A tryptophan on a β-strand marks this site on the aspartyl-tRNA synthetase from Hyphomicrobiales, and a nanobody lays its CDR3 loop alongside it. Nothing here was measured at the bench: both the structures and the effects of the edits are computed predictions.

The target sequence: MAGALWIGNVTGLPVPRFVSVKSKPANVRVGPGVRYPLQWTFVRRFVPVEVTAEFGQWRRVRDWDGSEGWILGAFLSGRRTALVAPWQHGKTAPLRSRAASAARVVAQLQDKVLVSVEGCDGRWCEVRVKGKDGFVRQTQLWGVYPGEKI

The starting nanobody: QVQLQESGGGLVQAGGSLRLSCAASEHLSAGMVLGWFRQAPGKEREFVAAITNWGDDTYYADSVKGRFTISRDNAKRTQYLQMSSLKPEDTAVYYCAAQGLFMVYIGPRSWKYWGQGTQVTVSS

A model of the two together, with the target as the first chain:
């Protein structure tokens, strides 16, 4: 897995890794404990985040824009999700019928749309969004690593 | 490149009502959160309210719950803050804001887009 530096001593899972937020609401704090002040609150389920550290029941997470904070591990799920090209503003990414550049475009996905990741072959991910299935280039998603197979 | 413009501020007596509006210059990305902050003289800018892009979830600071209502009209690219039962301590410059995906920051530093502010003054 690209970018993995360590195996988490609490979970035995890679650090860093992508996960998603299963709880709504889910509070994010400046440190690993309920005594630390809140920084923000996730208000949507299954937002992708990157776990960058583990401490007890707490996980340090990074969002797509680089903001970091601590969240209870119980608020996270191993379910993989991604955001469509959140670094781009006002642009779309094609959702294709097959994992190929020549495949028919079945929809245009706006930047920052939340998708469920069903699988990735290292270049293309199969995603589900609003009842549609299709394929998006892996480089157009935040929530998967370059070359990652899922 | 998103520009936000507030309107509707002014002077109102305690117990009164006021509606603030905020127009965006272009469509906001899916999942972006819109919100309001306020700043009284000599104090830090504080969170007031937030609403998701789809308008299906709202969040309020404890100090305004039950008195303020945030809403949005995506066709007009406009959000609104309906303020009722106003108190002198609600006196502040109110700022419209927009920021990243699916989260409500309590502090202002993570909000990317800001309006210029509109003054609300509540007299006793």
């Amino acid at each position: 897995m690209a970018g993995a530096l360590w195996i988490g001593n609490v979970t035995g899972l890679p650090v860093p890794r992508f996960v998603s937020v299963k709880s709504k609401p889910a509070n994010v704090r400046v440190g690993p404990g309920v005594r630390y002040p809140l920084q923000w609150t996730f208000v949507r389920r299954f937002v992708p985040v990157e776990v960058t550290a583990e401490f007890g029941q707490w996980r340090r997470v990074r969002d797509w824009d680089g903001s970091e904070g601590w969240i209870l591990g119980a608020f996270l799920s191993g379910r993989r999700t991604a955001l469509v090209a959140p670094w781009q503003h006002g642009k779309t990414a094609p959702l294709r019928s097959r994992a190929a550049s020549a495949a028919r475009v079945v929809a245009q996905l706006q930047d920052k749309v939340l998708v469920s990741v069903e699988g990735c072959d290292g270049r293309w991910c199969e995603v589900r969004v609003k009842g549609k299935d299709g394929f998006v280039r892996q480089t157009q998603l935040w929530g998967v690593y370059p070359g990652e197979k899922i | 490149q998103v520009q936000l413009q507030e309107s509707g501020g002014g002077l109102v007596q305690a117990g009164g009502s006021l509606r603030l509006s905020c127009a965006a210059s272009e469509h906001l990305s899916a999942g972006m959160v819109l919100g309001w902050f306020r700043q009284a003289p000599g104090k830090e800018r504080e969170f007031v309210a937030a609403i998701t892009n789809w308008g299906d979830d709202t969040y309020y600071a404890d100090s305004v719950k039950g008195r303020f209502t945030i809403s949005r009209d995506n066709a007009k690219r406009t959000q609104y803050l309906q303020m009722s039962s106003l108190k002198p301590e609600d006196t502040a410059v109110y700022y419209c804001a927009a920021q990243g995906l699916f989260m409500v920051y309590i502090g202002p530093r993570s909000w990317k887009y800001w309006g210029q502010g509109t003054q609300v003054t509540v007299s006793s």

Numbering runs sequentially along each chain, with no antibody scheme. The tryptophan is target W40. Binder residues 101 to 106 follow its strand, with F102 and V104 making backbone hydrogen bonds to target V43 and T41. Each mutant is compared with the baseline, the best design so far, and edits are always to the binder.

We begin in CDR3 with Y105→I + R109→K, and predicted binding is reduced. Y105 lies against target Q39 and W40 and hydrogen-bonds to S67, while R109 has no stable partner. The mutant cannot be placed reliably on the target. Losing the tyrosine's ring and hydroxyl is a plausible cause, although the edits are not separated.

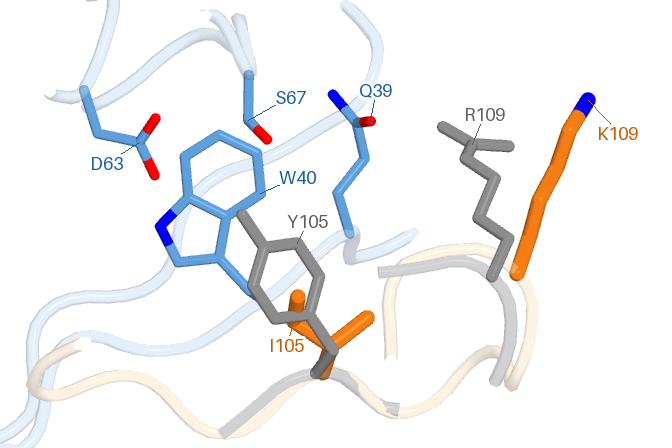
Y105→I + R109→K near target Q39, W40, D63 and S67, with old side chains gray, new ones orange and target residues blue. These views use one predicted model apiece and draw its polar contacts as dashes; the text follows the consensus of the predictions, so the two can differ.

E26→T + Y105→L is computed to be unfavorable. E26, in CDR1, only brushes target H89, so the larger change at the interface is again the removal of Y105. The pose is again uncertain, suggesting that an aliphatic side chain does not replace the tyrosine in this version of the loop.

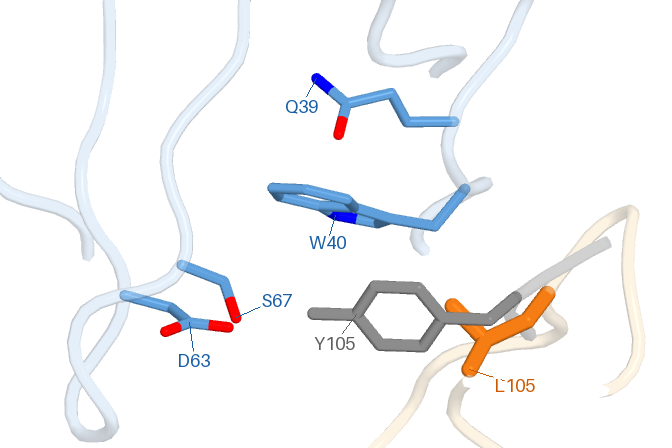
Y105→L beside target Q39, W40, D63 and S67.

With F102→Q + R109→A, the modelled interaction gets weaker. Besides its backbone bond, F102 rests its ring against target R44, V47 and L114, whereas R109 makes no lasting contact. Glutamine may suit that largely nonpolar patch poorly, but no dependable pose emerges to show it.

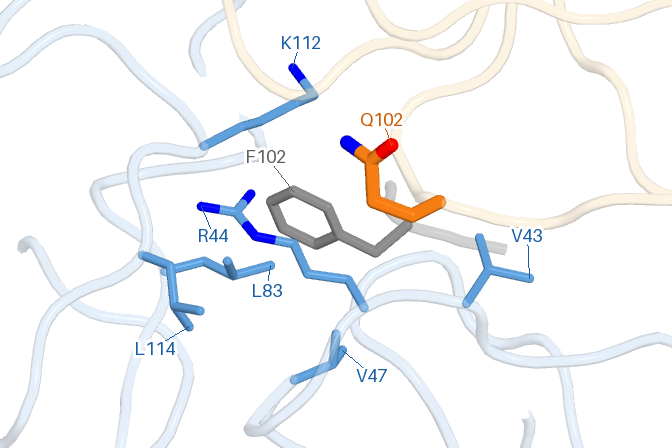
F102→Q among target V43, R44, V47, L83, K112 and L114.

W54→E + M103→R brings a predicted gain and becomes the baseline. In CDR3, M103 sits against target W40, F42 and D63. Arginine keeps those contacts and adds salt bridges to D63 and D65 and a hydrogen bond to S67. Its long stem can cover the aromatics while its charged tip meets the acids. Position 54, in CDR2, stays peripheral, grazing target R44 before and R44 and K130 after, so the arginine is the likelier contributor.

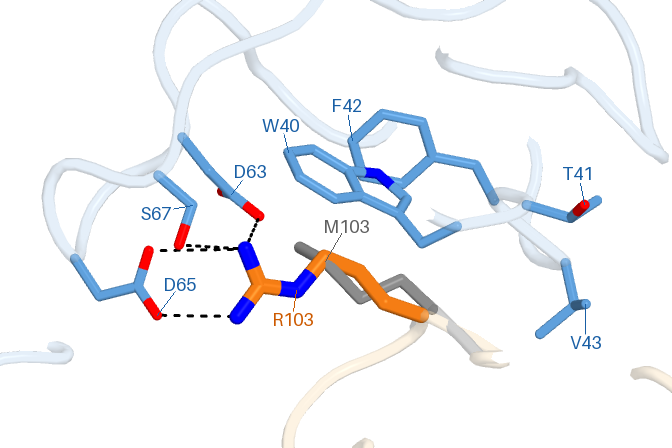
M103→R with target W40, T41, F42, V43, D63, D65 and S67.

D57→N, alone in CDR2, is inferior by the score. The aspartate forms a salt bridge with target K24 and touches V43. Asparagine still hydrogen-bonds to K24 and adds a bond to the V43 backbone, but these neutral contacts apparently do not repay the lost charge.

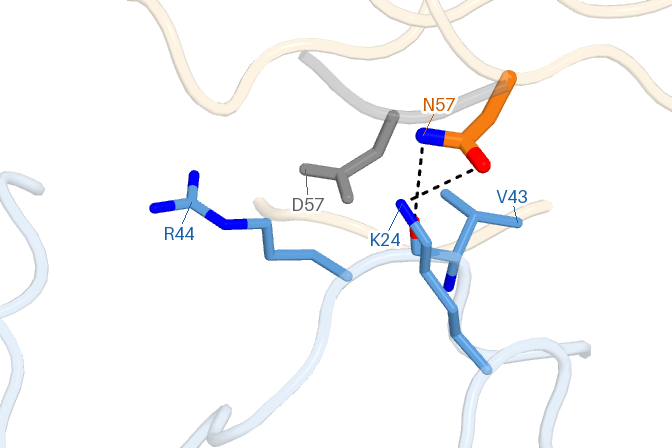
D57→N beside target K24, V43 and R44.

For A30→P + T52→S + R103→G, the predicted loss is large, and the complex no longer has a trustworthy pose. A30 in CDR1 and T52 in CDR2 meet the target only lightly. Glycine at 103, however, removes both the cover over target W40 and F42 and the pairing with D63 and D65, which makes it the main suspect.

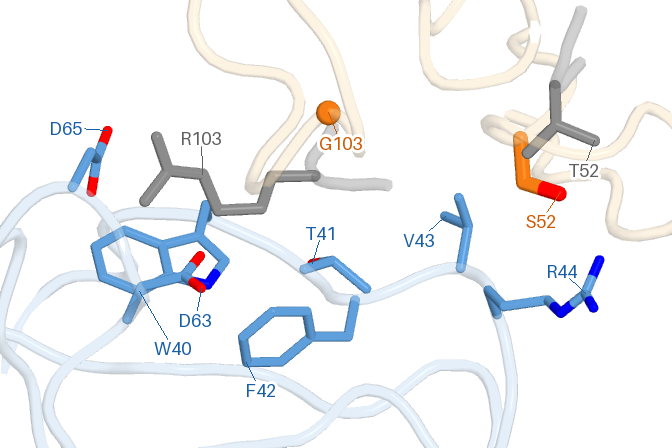
R103→G + T52→S laid onto the earlier design's pose, with target W40, T41, F42, V43, R44, D63 and D65.

After Y105→S + I106→Y, predicted binding is greatly improved, and both edits carry forward. In the outgoing baseline, Y105 contacts target Q39 and W40, and I106 has no steady partner. Now S105 only skims those residues, while Y106 stretches along L38, Q39, W40 and T41, making a backbone hydrogen bond to Q39 and a hydrogen bond to T41.

In effect the tyrosine moves one place along and extends the pairing with the strand, perhaps helped by a small neighbor. Elsewhere, binder T52 takes over from V104 against target V43, and F102 reaches target L83.

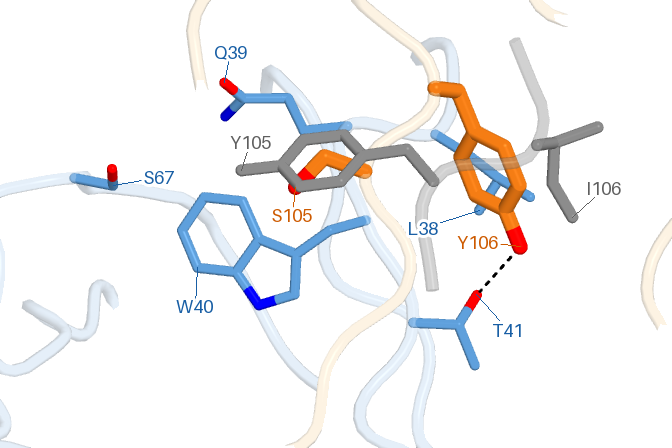
Y105→S + I106→Y along target L38, Q39, W40, T41 and S67.

D57→G + S105→R + Y106→D is computed to be strongly unfavorable. Position 57 is by now marginal with either side chain. R105 gains contact with target W40 and S67, and binder D56 engages target K24 and R44. But D106 retains only a glancing touch on L38, and T52 leaves target V43. The new contacts seem unable to make up for the tyrosine's hold on the strand.

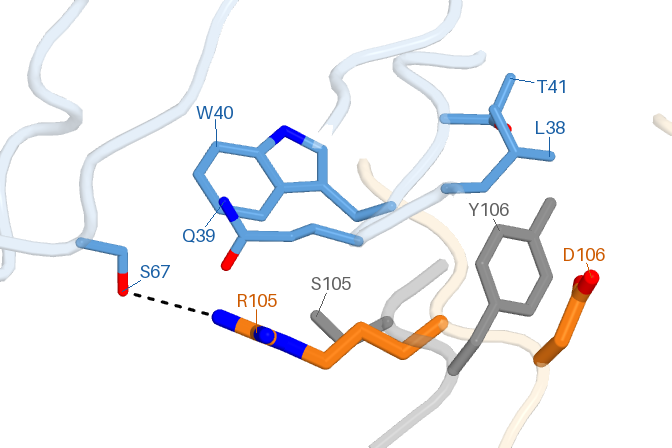
S105→R + Y106→D along target L38, Q39, W40, T41 and S67.

The mutant F102→Y + Y106→L + S110→R gives a predicted loss. Y102 reproduces the phenylalanine's contacts, and position 110, previously free, now hydrogen-bonds to target S67. L106 hardly reaches target Q39 and loses the tyrosine's hydrogen bonds, while T52 again leaves V43. Hydrophobicity alone is probably not enough at 106.

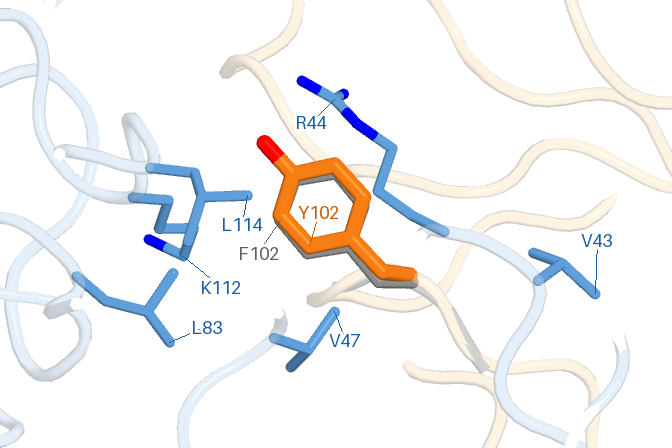
F102→Y among target V43, R44, V47, L83, K112 and L114.

With L101→P, the modelled interaction gets stronger, and the baseline takes the proline. Either residue at this CDR3 position lies against target W64 and K112. The differences appear elsewhere: binder V2 meets target H89, and binder S29 engages target D111 and K112. Proline restricts the backbone and may hold the loop in a useful shape, though the local contacts do not explain the gain.

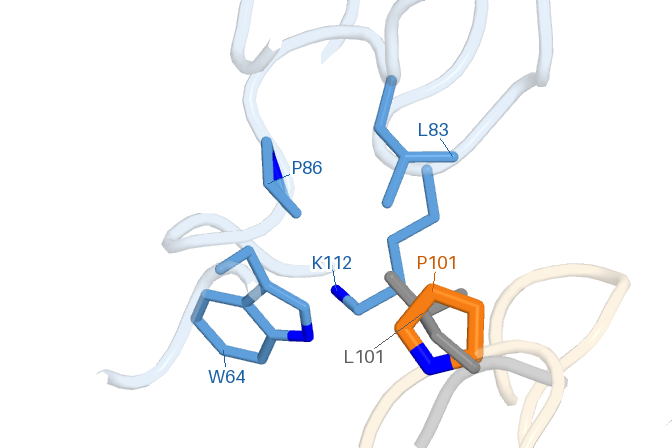
L101→P near target W64, L83, P86 and K112.

F102→Y + S105→L is far inferior by the score. Y102 keeps the existing contacts and adds a hydrogen bond to the backbone of target K112, and L105 sits more fully on W40 than serine does. Meanwhile the contacts of binder V2 and S29 disappear. The added bulk may shift the loop, but the contacts leave the size of the drop unexplained, and neither edit can be singled out.

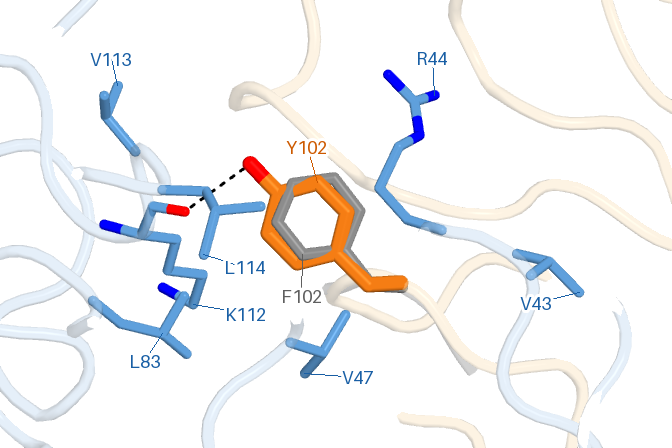
F102→Y with target V43, R44, V47, L83, K112, V113 and L114.

R103→N + V104→H reduces predicted binding sharply, leaving no reliable placement. V104 bonds to target T41 through its backbone, which histidine could in principle also do. Asparagine is short and neutral, so it is unlikely to reproduce the arginine's reach across target W40 and F42 to D63 and D65.

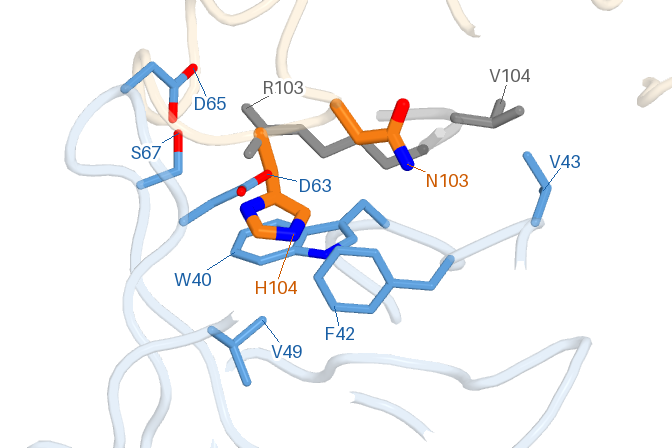
R103→N + V104→H laid onto the earlier design's pose, with target W40, F42, V43, V49, D63, D65 and S67.

F102→D leaves predicted binding essentially unchanged, and the baseline keeps phenylalanine. Aspartate preserves the backbone bond to target V43 and the contact with V47, gives up L83 and L114, and forms a salt bridge with R44. Binder P101 and K112 pick up target R44 and H89, respectively, as V2 and S29 let go. Charge pairing seems to offset the lost nonpolar contact, a trade that the neutral glutamine tried earlier could not offer.

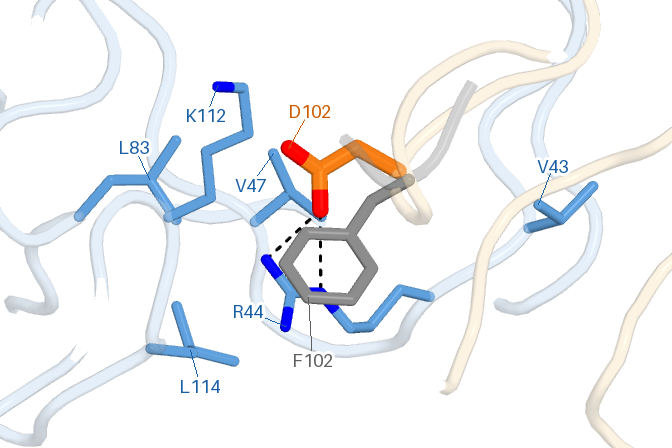
F102→D among target V43, R44, V47, L83, K112 and L114.

A30→P + V33→N + G55→D is computed to be favorable, and all three edits join the baseline. In CDR1, P30 drops a faint contact with target K112, and N33 makes a faint one with V43. In CDR2, D55 forms a salt bridge with target K24 where glycine had no partner, and binder E54 now pairs with both K24 and R44. The V2 and S29 contacts are lost. The acidic loop meeting these basic residues is the likeliest explanation, though no edit is isolated.

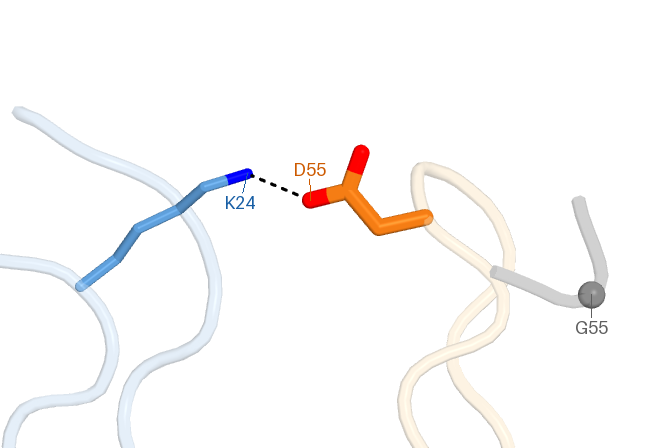
G55→D beside target K24, with the old binder laid onto the new pose.

P101→R + V104→L makes the modelled interaction weaker. L104 keeps the valine's backbone bond to target T41. P101 now lies at the fringe of target V43 and R44, and arginine there brings its positive charge close to that of R44. Repulsion, perhaps with the loss of proline's rigidity, would account for the result.

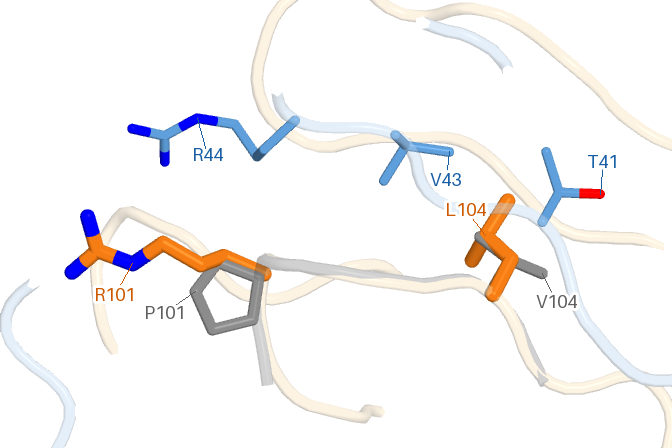
P101→R + V104→L near target T41, V43 and R44.

With G31→S + E54→V + Y106→F, predicted binding is reduced. In CDR1, S31 loses the glycine's slight contact with target R44, and V54 cannot form the glutamate's salt bridges to K24 and R44. F106 keeps the ring contacts and the backbone bond to target Q39, but not the hydrogen bond to T41. Either polar loss could contribute.

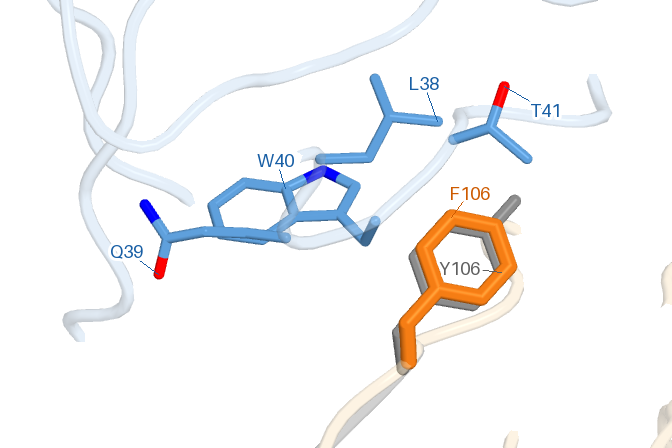
Y106→F along target L38, Q39, W40 and T41.

The best design overall carries A30→P + V33→N + W54→E + G55→D + L101→P + M103→R + Y105→S + I106→Y. It is far superior to the start by the score, and its interface is predicted with confidence.

Its sequence: QVQLQESGGGLVQAGGSLRLSCAASEHLSPGMNLGWFRQAPGKEREFVAAITNEDDDTYYADSVKGRFTISRDNAKRTQYLQMSSLKPEDTAVYYCAAQGPFRVSYGPRSWKYWGQGTQVTVSS

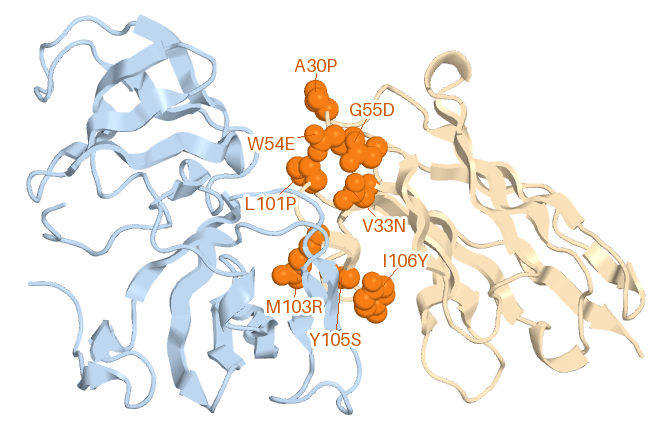
The final complex, with the target pale blue, the binder pale orange and side chains that differ from the start as orange spheres.

The predictions favor a CDR3 that pairs with the target strand through the backbones of binder residues 102, 104 and 106. Position 103 wants a long, positive side chain that crosses target W40 and F42 to reach D63 and D65. Position 106 wants an aromatic ring along target L38 to T41, with tyrosine adding a hydrogen bond, and that arrangement fares best with a small serine at 105. At 102, phenylalanine covers target V47, L83 and L114, although aspartate does about as well, apparently by pairing with R44. Proline is preferred to leucine at 101.

In CDR2, the predictions favor acids at 54 and 55 facing target K24 and R44, with binder T52 and Y59 resting on target V43. They argue against shortening 103, removing the ring at 106, neutralizing an acid that is paired with K24, or placing a positive charge beside R44.